# A helical minibinder against a prohead protease

A tryptophan on one of the target's strands was the landmark of this binding site, its broad indole ring surrounded by other aromatic side chains, acidic residues and nearby loops. The target was a prohead protease from unclassified Eubacteriales, possibly a single domain of it, and the binder was a helical protein of 93 residues.

Target sequence: MNIKQIVNDTLSNDEQLTNLIGQNKIWFIKAPATENPFITFFIYDEYGKLYTDDIEEKTEYKVQVDIWSETDYTEIEERVVEVMENNNFTRASAQDFYEDDSNIYHKVLRYNYIKERGR

Starting binder: DKIKKIISRLKKAVERMKNLEVGSEDFDTATLQLYSKIIRLGIEIDINGSDGEDLFDELLELILELARYGRDDPEEARYILEMIFEVLDEMEQ

A model of the two together, with the target as the first chain:
């Protein structure tokens, strides 16, 4: 299973998260017209972590998860953090932004994930 | 209009990034902020049914390339920034 599918399943299969934001609210890279809150994600880096005989044994991925909400996103953020950490994602950073022209809060969460060959 | 306002702010953000050191934490943060504003732009284009989806897809590919590979090649990163600006300028027309 590739990293895109792993992230998508991690977030989308969590009932508590989908109860908070609704169904079909988690999108890879590009979101369609949708009501907030919603979540987008993408992979912004990938590199080999361990090699044996020129075969990549472990790959590290850097993943960004974006929470978009016009209102308080605290519960959503807390649930995303819990879900990601329980599924072997390690948080690298977190940042908040407010989009003045759209009146929307934007939370950026960055994670690292190490995938072993054949997993 | 809202789309042109977002595009104008994106162009300003790209200009500010030209003064940042490629590979620095500030550059990386600015790159992801730029990506986030581009995602917002795509939503506004979709809501309003605006022409320019082809240019938006090009913009999205460029920012993803910058986020994925820009740290490894400063000349390529700066070239990608120029291309992003050119696409934004064309979208503003």
């Amino acid at each position: 299973m590739n990293i895109k599918q792993i992230v998508n399943d991690t977030l989308s299969n969590d009932e508590q998260l989908t109860n908070l934001i609704g169904q079909n609210k988690i999108w890879f890279i590009k979101a369609p017209a949708t009501e907030n809150p919603f979540i987008t994600f993408f992979i912004y880096d990938e590199y080999g972590k361990l090699y044996t005989d020129d075969i990549e044994e472990k790959t590290e991925y850097k993943v960004q998860v974006d929470i978009w909400s016009e209102t308080d996103y605290t519960e959503i953020e807390e649930r995303v953090v819990e879900v990601m950490e329980n599924n072997n994602f390690t948080r690298a950073s977190a940042q908040d932004f407010y989009e003045d022209d759209s009146n929307i809060y934007h939370k950026v969460l960055r994670y690292n994930y190490i995938k072993e060959r054949g997993r | 209009d809202k789309i042109k306002k977002i595009i104008s702010r994106l162009k300003k953000a790209v200009e500010r990034m030209k003064n940042l050191e490629v590979g620095s934490e500030d550059f990386d943060t600015a790159t992801l902020q730029l990506y986030s504003k581009i995602i917002r732009l795509g939503i506004e284009i979709d809501i309003n049914g605006s022409d320019g989806e082809d240019l938006f897809d090009e913009l999205l590919e460029l920012i993803l390339e910058l986020a994925r590979y820009g740290r490894d090649d400063p000349e390529e990163a700066r070239y990608i920034l120029e291309m992003i600006f050119e696409v934004l300028d064309e979208m503003e027309q």

Every structure and outcome here was predicted, and none rests on a binding measurement.

The binder's helix 2 lay across that tryptophan, target Trp68, while helix 3 ran past target Ile29, Lys30, Phe42 and Tyr44. Each trial was compared with the parent, meaning the best design up to that point.

## The rim around target Asp101 and Phe97

Trial 1, Arg9Leu in helix 1, had a neutral predicted effect. Arginine and leucine both rested against target Asp101, which suggested that a positive charge contributed little here. The parent was kept.

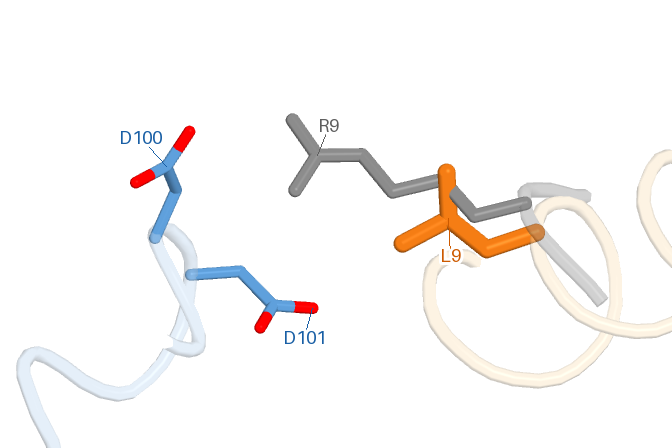
Binder Arg9Leu beside target Asp100 and Asp101, with the old side chain in gray, the new one in orange and target residues in blue. Only one of the repeated predictions is pictured each time, with dashes for its possible hydrogen bonds; the text follows the consensus of the predictions, so the two can differ.

In trial 2, Thr29Ile in helix 2 performed on a par with the parent in silico. Like threonine, isoleucine only grazed target Gln95 and Arg110, so its extra hydrocarbon probably had little to cover. It was not retained.

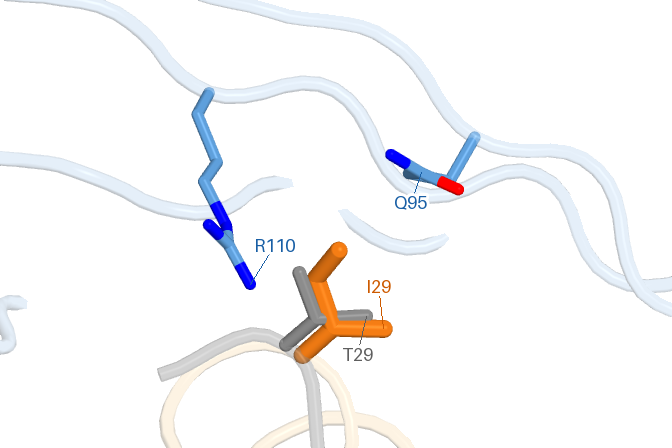
Binder Thr29Ile near target Gln95 and Arg110.

Trial 3, Gln33Arg, was expected neither to help nor to hurt. Arginine lay against target Phe97 as glutamine had, without finding a partner for its charge. The starting design remained the parent.

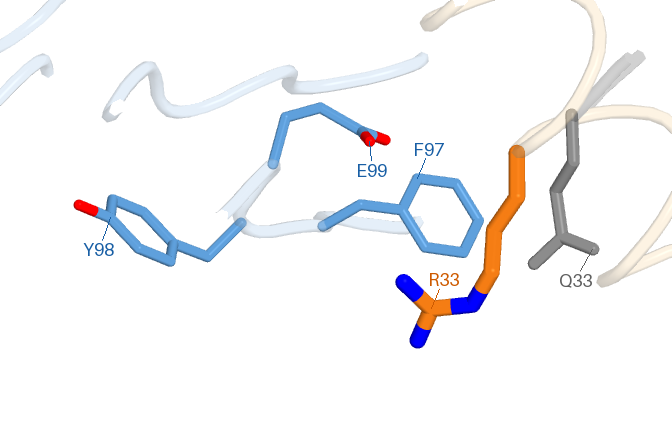
Binder Gln33Arg with target Phe97, Tyr98 and Glu99.

## The strand surface from target Trp68 to Tyr44

Ser36Ala, in trial 4, strongly outperformed the parent in silico. Serine had packed on target Trp68 and hydrogen-bonded to target His106. Alanine gave up that bond but touched both Trp68 and target Glu99. Around it, binder Thr29 reached target Phe97, binder Leu32 reached target Val108, and binder Tyr35 gained a hydrogen bond to target Thr40, although binder Lys37 lost its salt bridge to Glu99. A small, nonpolar, helix-favoring residue may have let helix 2 settle more snugly. This design became the parent.

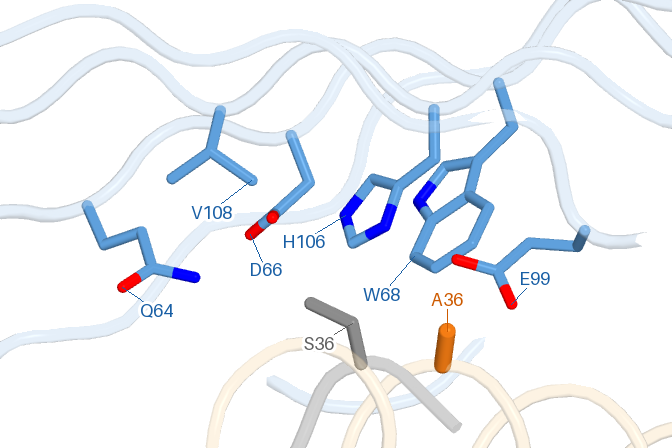
Binder Ser36Ala among target Trp68, Glu99, His106 and Val108.

The predicted effect of trial 5, Arg68Lys in helix 3, was negative. Both side chains packed on target Tyr44, while binder Tyr35 lost touch with target Asp66. Arginine's flat guanidinium group may have suited the ring better, but the contacts offered no clear explanation. Arginine stayed.

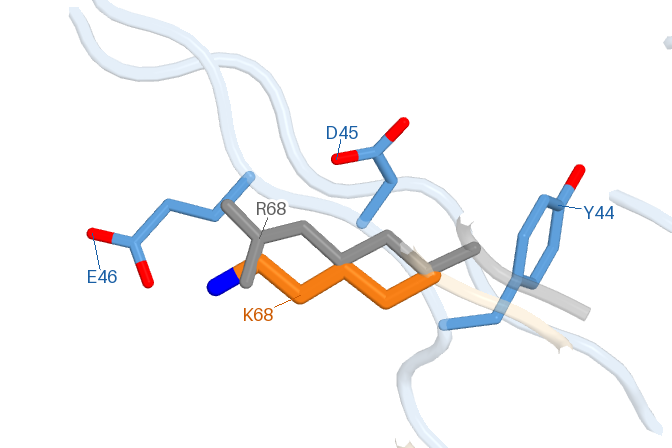
Binder Arg68Lys beside target Tyr44, Asp45 and Glu46.

Trial 6, Ala36Leu, was expected to hurt badly. Alanine had fitted against target Trp68 and Glu99, whereas the leucine variant could not be placed reliably on the target. Since serine had also been accommodated, the likely problem was size: leucine may have propped the helix off the surface. Alanine was kept.

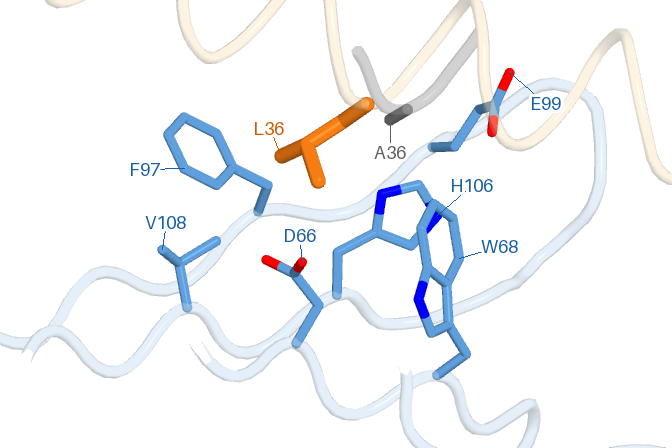
Binder Ala36Leu with target Asp66, Trp68, Glu99 and His106.

In trial 7, Tyr35Gln underperformed by a wide margin in silico. Tyrosine had hydrogen-bonded to target Thr40 and the backbone of target Ile29, with its ring against target Phe42, Asp66 and Trp68. Glutamine kept the Phe42 contact and bonded to target Gln64 instead, and binder Leu64 came away from target Ile29. A flexible amide apparently could not replace a rigid ring with a well-placed hydroxyl, and it was discarded.

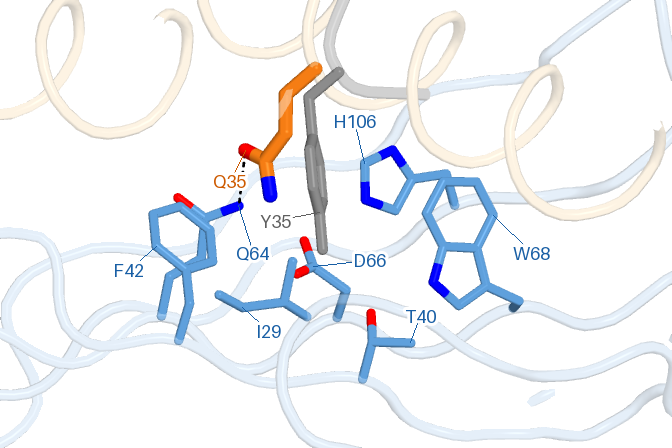
Binder Tyr35Gln amid target Ile29, Thr40, Phe42, Gln64 and Trp68.

Trial 8, Tyr35Leu, had a strongly negative predicted effect and was dropped. No dependable bound arrangement emerged. Leucine offered hydrophobic bulk without tyrosine's reach or hydrogen bonds. Read alongside the glutamine result, this suggested that the pocket rewarded ring packing and polar bonding together.

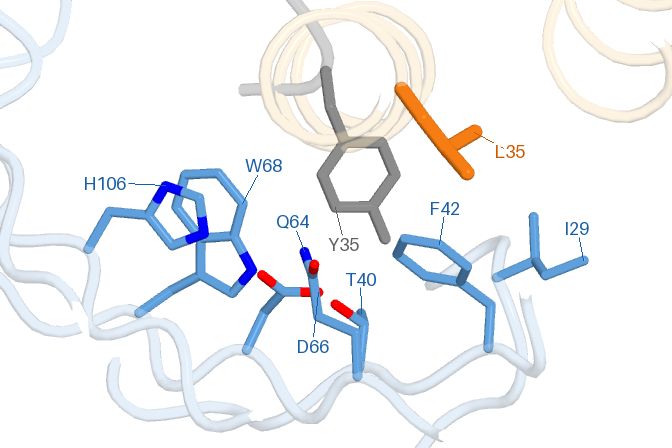
Binder Tyr35Leu amid target Ile29, Thr40, Phe42 and Trp68.

## The loops flanking helix 2

Ile43Gln, in trial 9, was expected to help. Isoleucine had packed on target Phe38. Glutamine kept that contact, extended to target Pro32 and Ala33, and hydrogen-bonded to the Pro32 backbone. Loops often expose carbonyl groups that an amide can satisfy and a hydrocarbon cannot, which plausibly explained the gain. The substitution was carried forward.

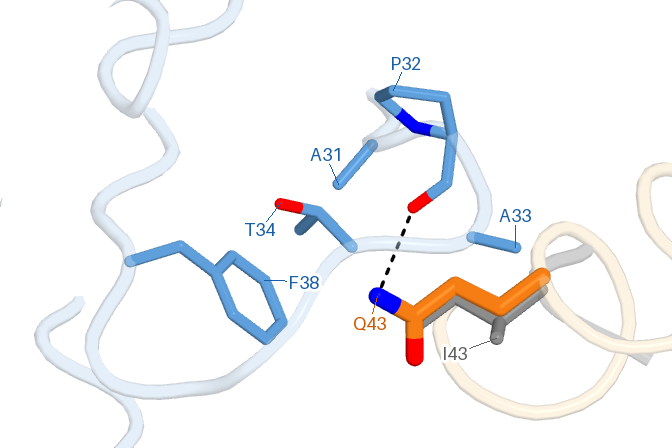
Binder Ile43Gln with target Pro32, Ala33 and Phe38.

Trial 10 repeated Gln33Arg, which now outperformed the parent in silico. Arginine preserved glutamine's packing on target Phe97 and added a hydrogen bond to the backbone of target Tyr98 and a salt bridge with target Glu99. Unlike the parent of trial 3, this one carried Ala36 and Gln43, and binder Lys37 had let go of Glu99. That may have opened the acid to a new partner, illustrating how a substitution's value can depend on its background. Arg33 joined the parent.

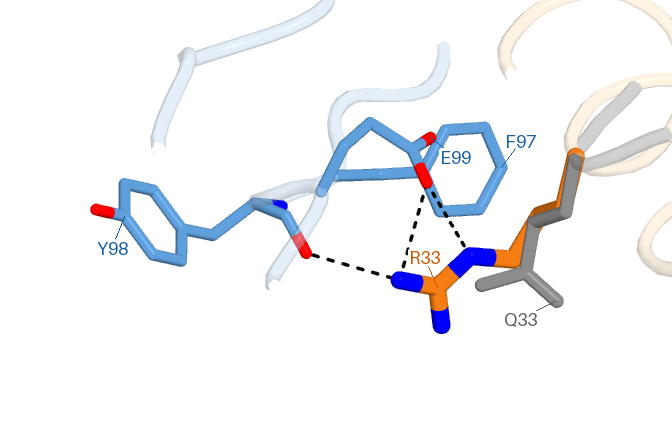
Binder Gln33Arg alongside target Phe97, Tyr98 and Glu99.

For trial 11, Gln43Leu, the predicted effect was large and negative. Leucine packed on target Phe38 but lost glutamine's backbone bond and its contacts with target Pro32 and Ala33. Binder Tyr35, Ile39 and Ala67 also shed contacts. Both isoleucine and leucine had thus fared worse than glutamine, supporting the idea that this loop favored a hydrogen-bond donor. Gln43 stayed.

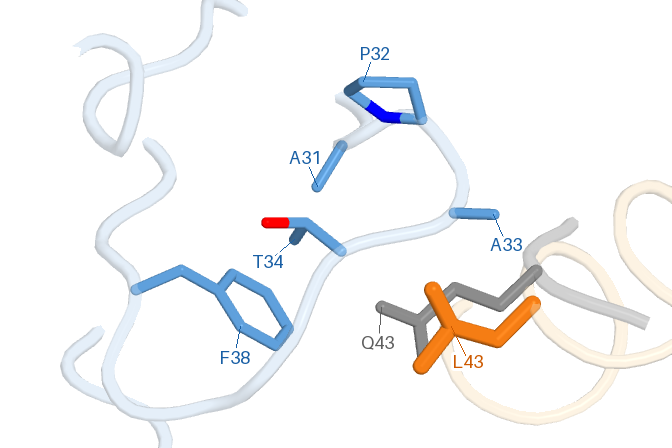
Binder Gln43Leu with target Pro32, Ala33 and Phe38.

Trial 12 returned to Arg9Leu and again matched the parent in silico. Leucine leaned on target Asp101, which arginine had only brushed, and binder Arg40 formed a salt bridge with that aspartate. These peripheral gains seemed to count for little, and the parent was unchanged.

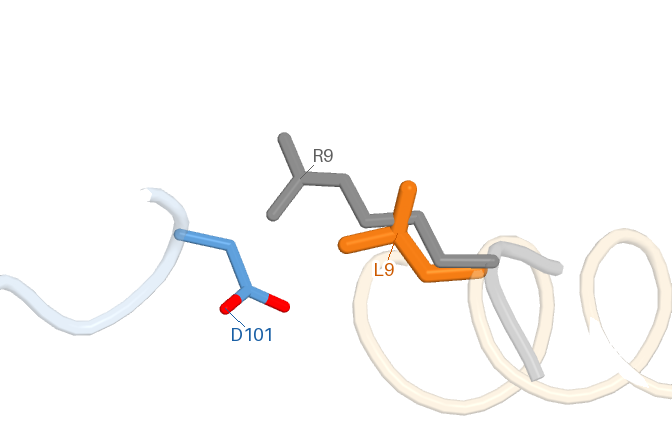
Binder Arg9Leu next to target Asp101.

## The joint face of helices 2 and 3

Trial 13 combined Leu32Val, Tyr35Lys, Phe56Ile and Leu60Asn, and was expected to hurt severely. Binder Val32 kept target Phe97 but no longer reached target Val108. Binder Lys35 retained the bond to the target Ile29 backbone and the packing on target Phe42, but lost target Thr40, Asp66 and Trp68. Neither binder Ile56 nor Asn60 preserved the packing on target Lys30. Removing the tyrosine was a likely contributor, given trials 7 and 8, though the blame could not be apportioned. None was kept.

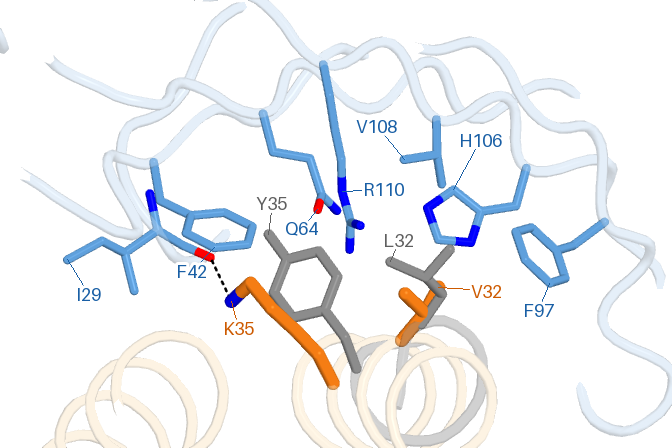
Binder Tyr35Lys and Leu32Val with target Ile29, Phe42, Phe97 and Val108.

Leu32Lys, Arg40Gln, Asp46Phe and Leu60Tyr, tested together in trial 14, greatly underperformed in silico. The variant had no trustworthy placement, so new contacts could not be read. In the parent, binder Leu32 had covered target Phe97 and Val108, binder Arg40 had skimmed target Ser102, binder Asp46 had bonded to the target Ala33 backbone, and binder Leu60 had packed on target Ile29 and Lys30. Misplaced charge, a lost bond or excess bulk could each have mattered. The set was rejected.

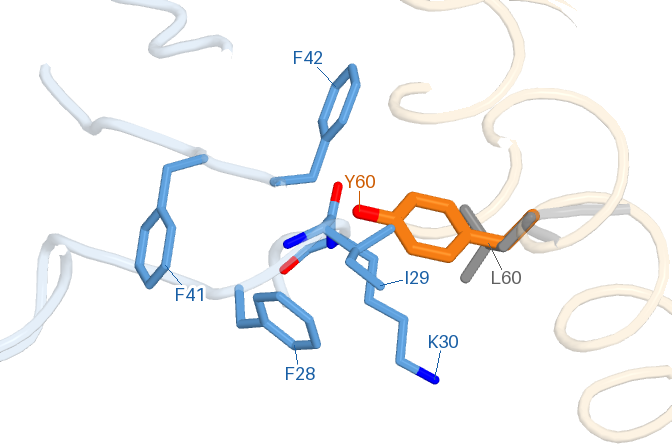
Binder Leu60Tyr near target Ile29, Lys30 and Phe42, with the variant laid onto the parent's pose.

The predicted effect of trial 15, comprising Arg33Phe, Arg40Gln, Asp46Leu and Arg68Val, was sharply negative. Binder Phe33 made no lasting contact, forfeiting arginine's hold on target Phe97, Tyr98 and Glu99. Binder Leu46 packed on the target loop without aspartate's backbone bond, and binder Val68 lost the salt bridge that arginine had by then formed with target Asp45. Binder Gln40 gained packing on target Trp68 and Glu99 and a bond to target Ser102, but the combined losses presumably outweighed this. The parent stood.

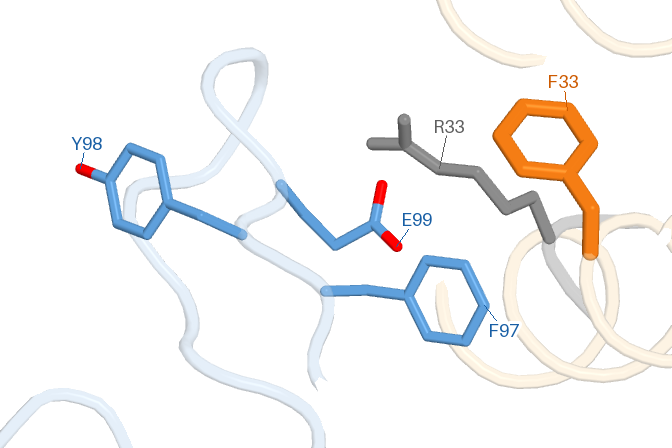
Binder Arg33Phe facing target Phe97, Tyr98 and Glu99.

Trial 16, Ala67Val in helix 3, was expected to make little difference. Valine added target Phe42 to alanine's contact with target Tyr44. There appeared to be room for a branched side chain but no reward for it, so alanine remained.

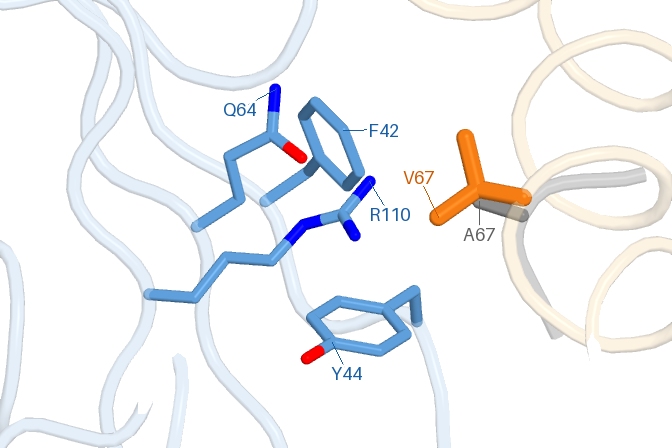
Binder Ala67Val against target Phe42 and Tyr44.

In trial 17, Leu32Ser, Leu64Val, Arg68Lys and Asp89Asn together outperformed the parent in silico. Binder Ser32 gave up leucine's contact with target Val108, kept target Phe97, and hydrogen-bonded to target Gln95 and Arg110; nearby, binder Asp28 also bonded to Gln95. Binder Val64 added target Tyr44 to the packing on target Ile29 and Phe42. Binder Lys68 left Tyr44 but maintained the salt bridge with target Asp45, while position 89 in helix 4 had no steady target contact before or after.

The new polar network was a plausible source of the gain, but no substitution was isolated on this parent, and Arg68Lys alone had been unfavorable earlier. All four were carried forward.

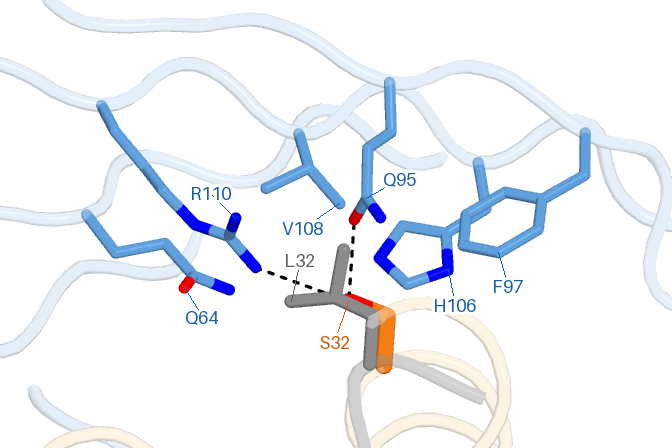
Binder Leu32Ser with target Gln95, Phe97, Val108 and Arg110.

Trial 18 brought Asp28Ser, Thr29Met, Ser32Tyr and Phe56Glu, with a neutral predicted effect overall. Binder Ser28 lost aspartate's bond to target Gln95 and salt bridge with target Arg110. Binder Tyr32 exchanged serine's hydrogen bonds for broad packing on target Gln95, Phe97, Val108 and Arg110. Binder Met29 stayed on Phe97, and binder Glu56 scarcely reached target Lys30, on which phenylalanine had packed. Binder Glu53 and Arg71 gained salt bridges with target Lys30 and Asp45, respectively. Gains and losses may have cancelled, and the parent was kept.

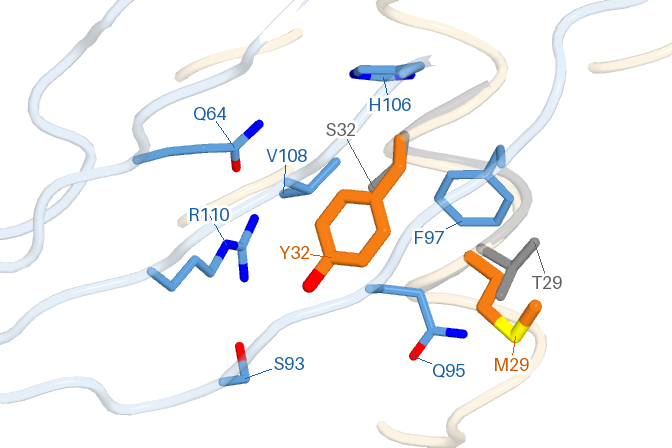
Binder Ser32Tyr and Thr29Met with target Gln95, Phe97, Val108 and Arg110.

## The interface as a whole

The best design came from trial 17 and carried Leu32Ser, Gln33Arg, Ser36Ala, Ile43Gln, Leu64Val, Arg68Lys and Asp89Asn. It far outperformed the starting binder in silico, and its interface was predicted with confidence.

Final binder: DKIKKIISRLKKAVERMKNLEVGSEDFDTATSRLYAKIIRLGQEIDINGSDGEDLFDELLELIVELAKYGRDDPEEARYILEMIFEVLNEMEQ

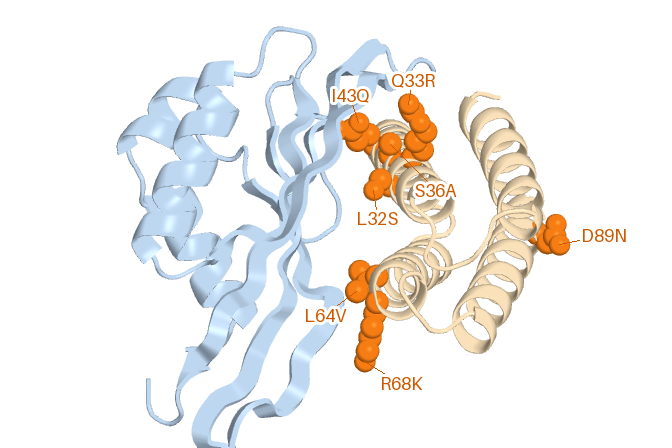
The whole final complex, with the target in pale blue, the binder in pale orange and side chains that differ from the start as orange spheres.

The predictions favored an interface carried by helix 2: tyrosine at binder position 35 to pack and hydrogen-bond between target Ile29, Thr40, Phe42 and Trp68; alanine at 36 to fit against Trp68; glutamine at 43 to bond to the target Pro32 backbone; and, with those in place, arginine at 33 to engage target Tyr98 and Glu99.

Evidence elsewhere came largely from grouped substitutions and was less certain. It supported binder Asp28 and Ser32 facing target Gln95 and Arg110, although a combination with tyrosine at 32 did as well. Nonpolar residues at binder positions 60 and 64 suited target Ile29 and its neighbors, and a positive charge at 68 suited target Asp45. The changes tried at binder positions 9, 29 and 67 offered little. Above all, the predictions argued against bulk at binder position 36, replacing Tyr35, and a purely hydrophobic side chain at 43.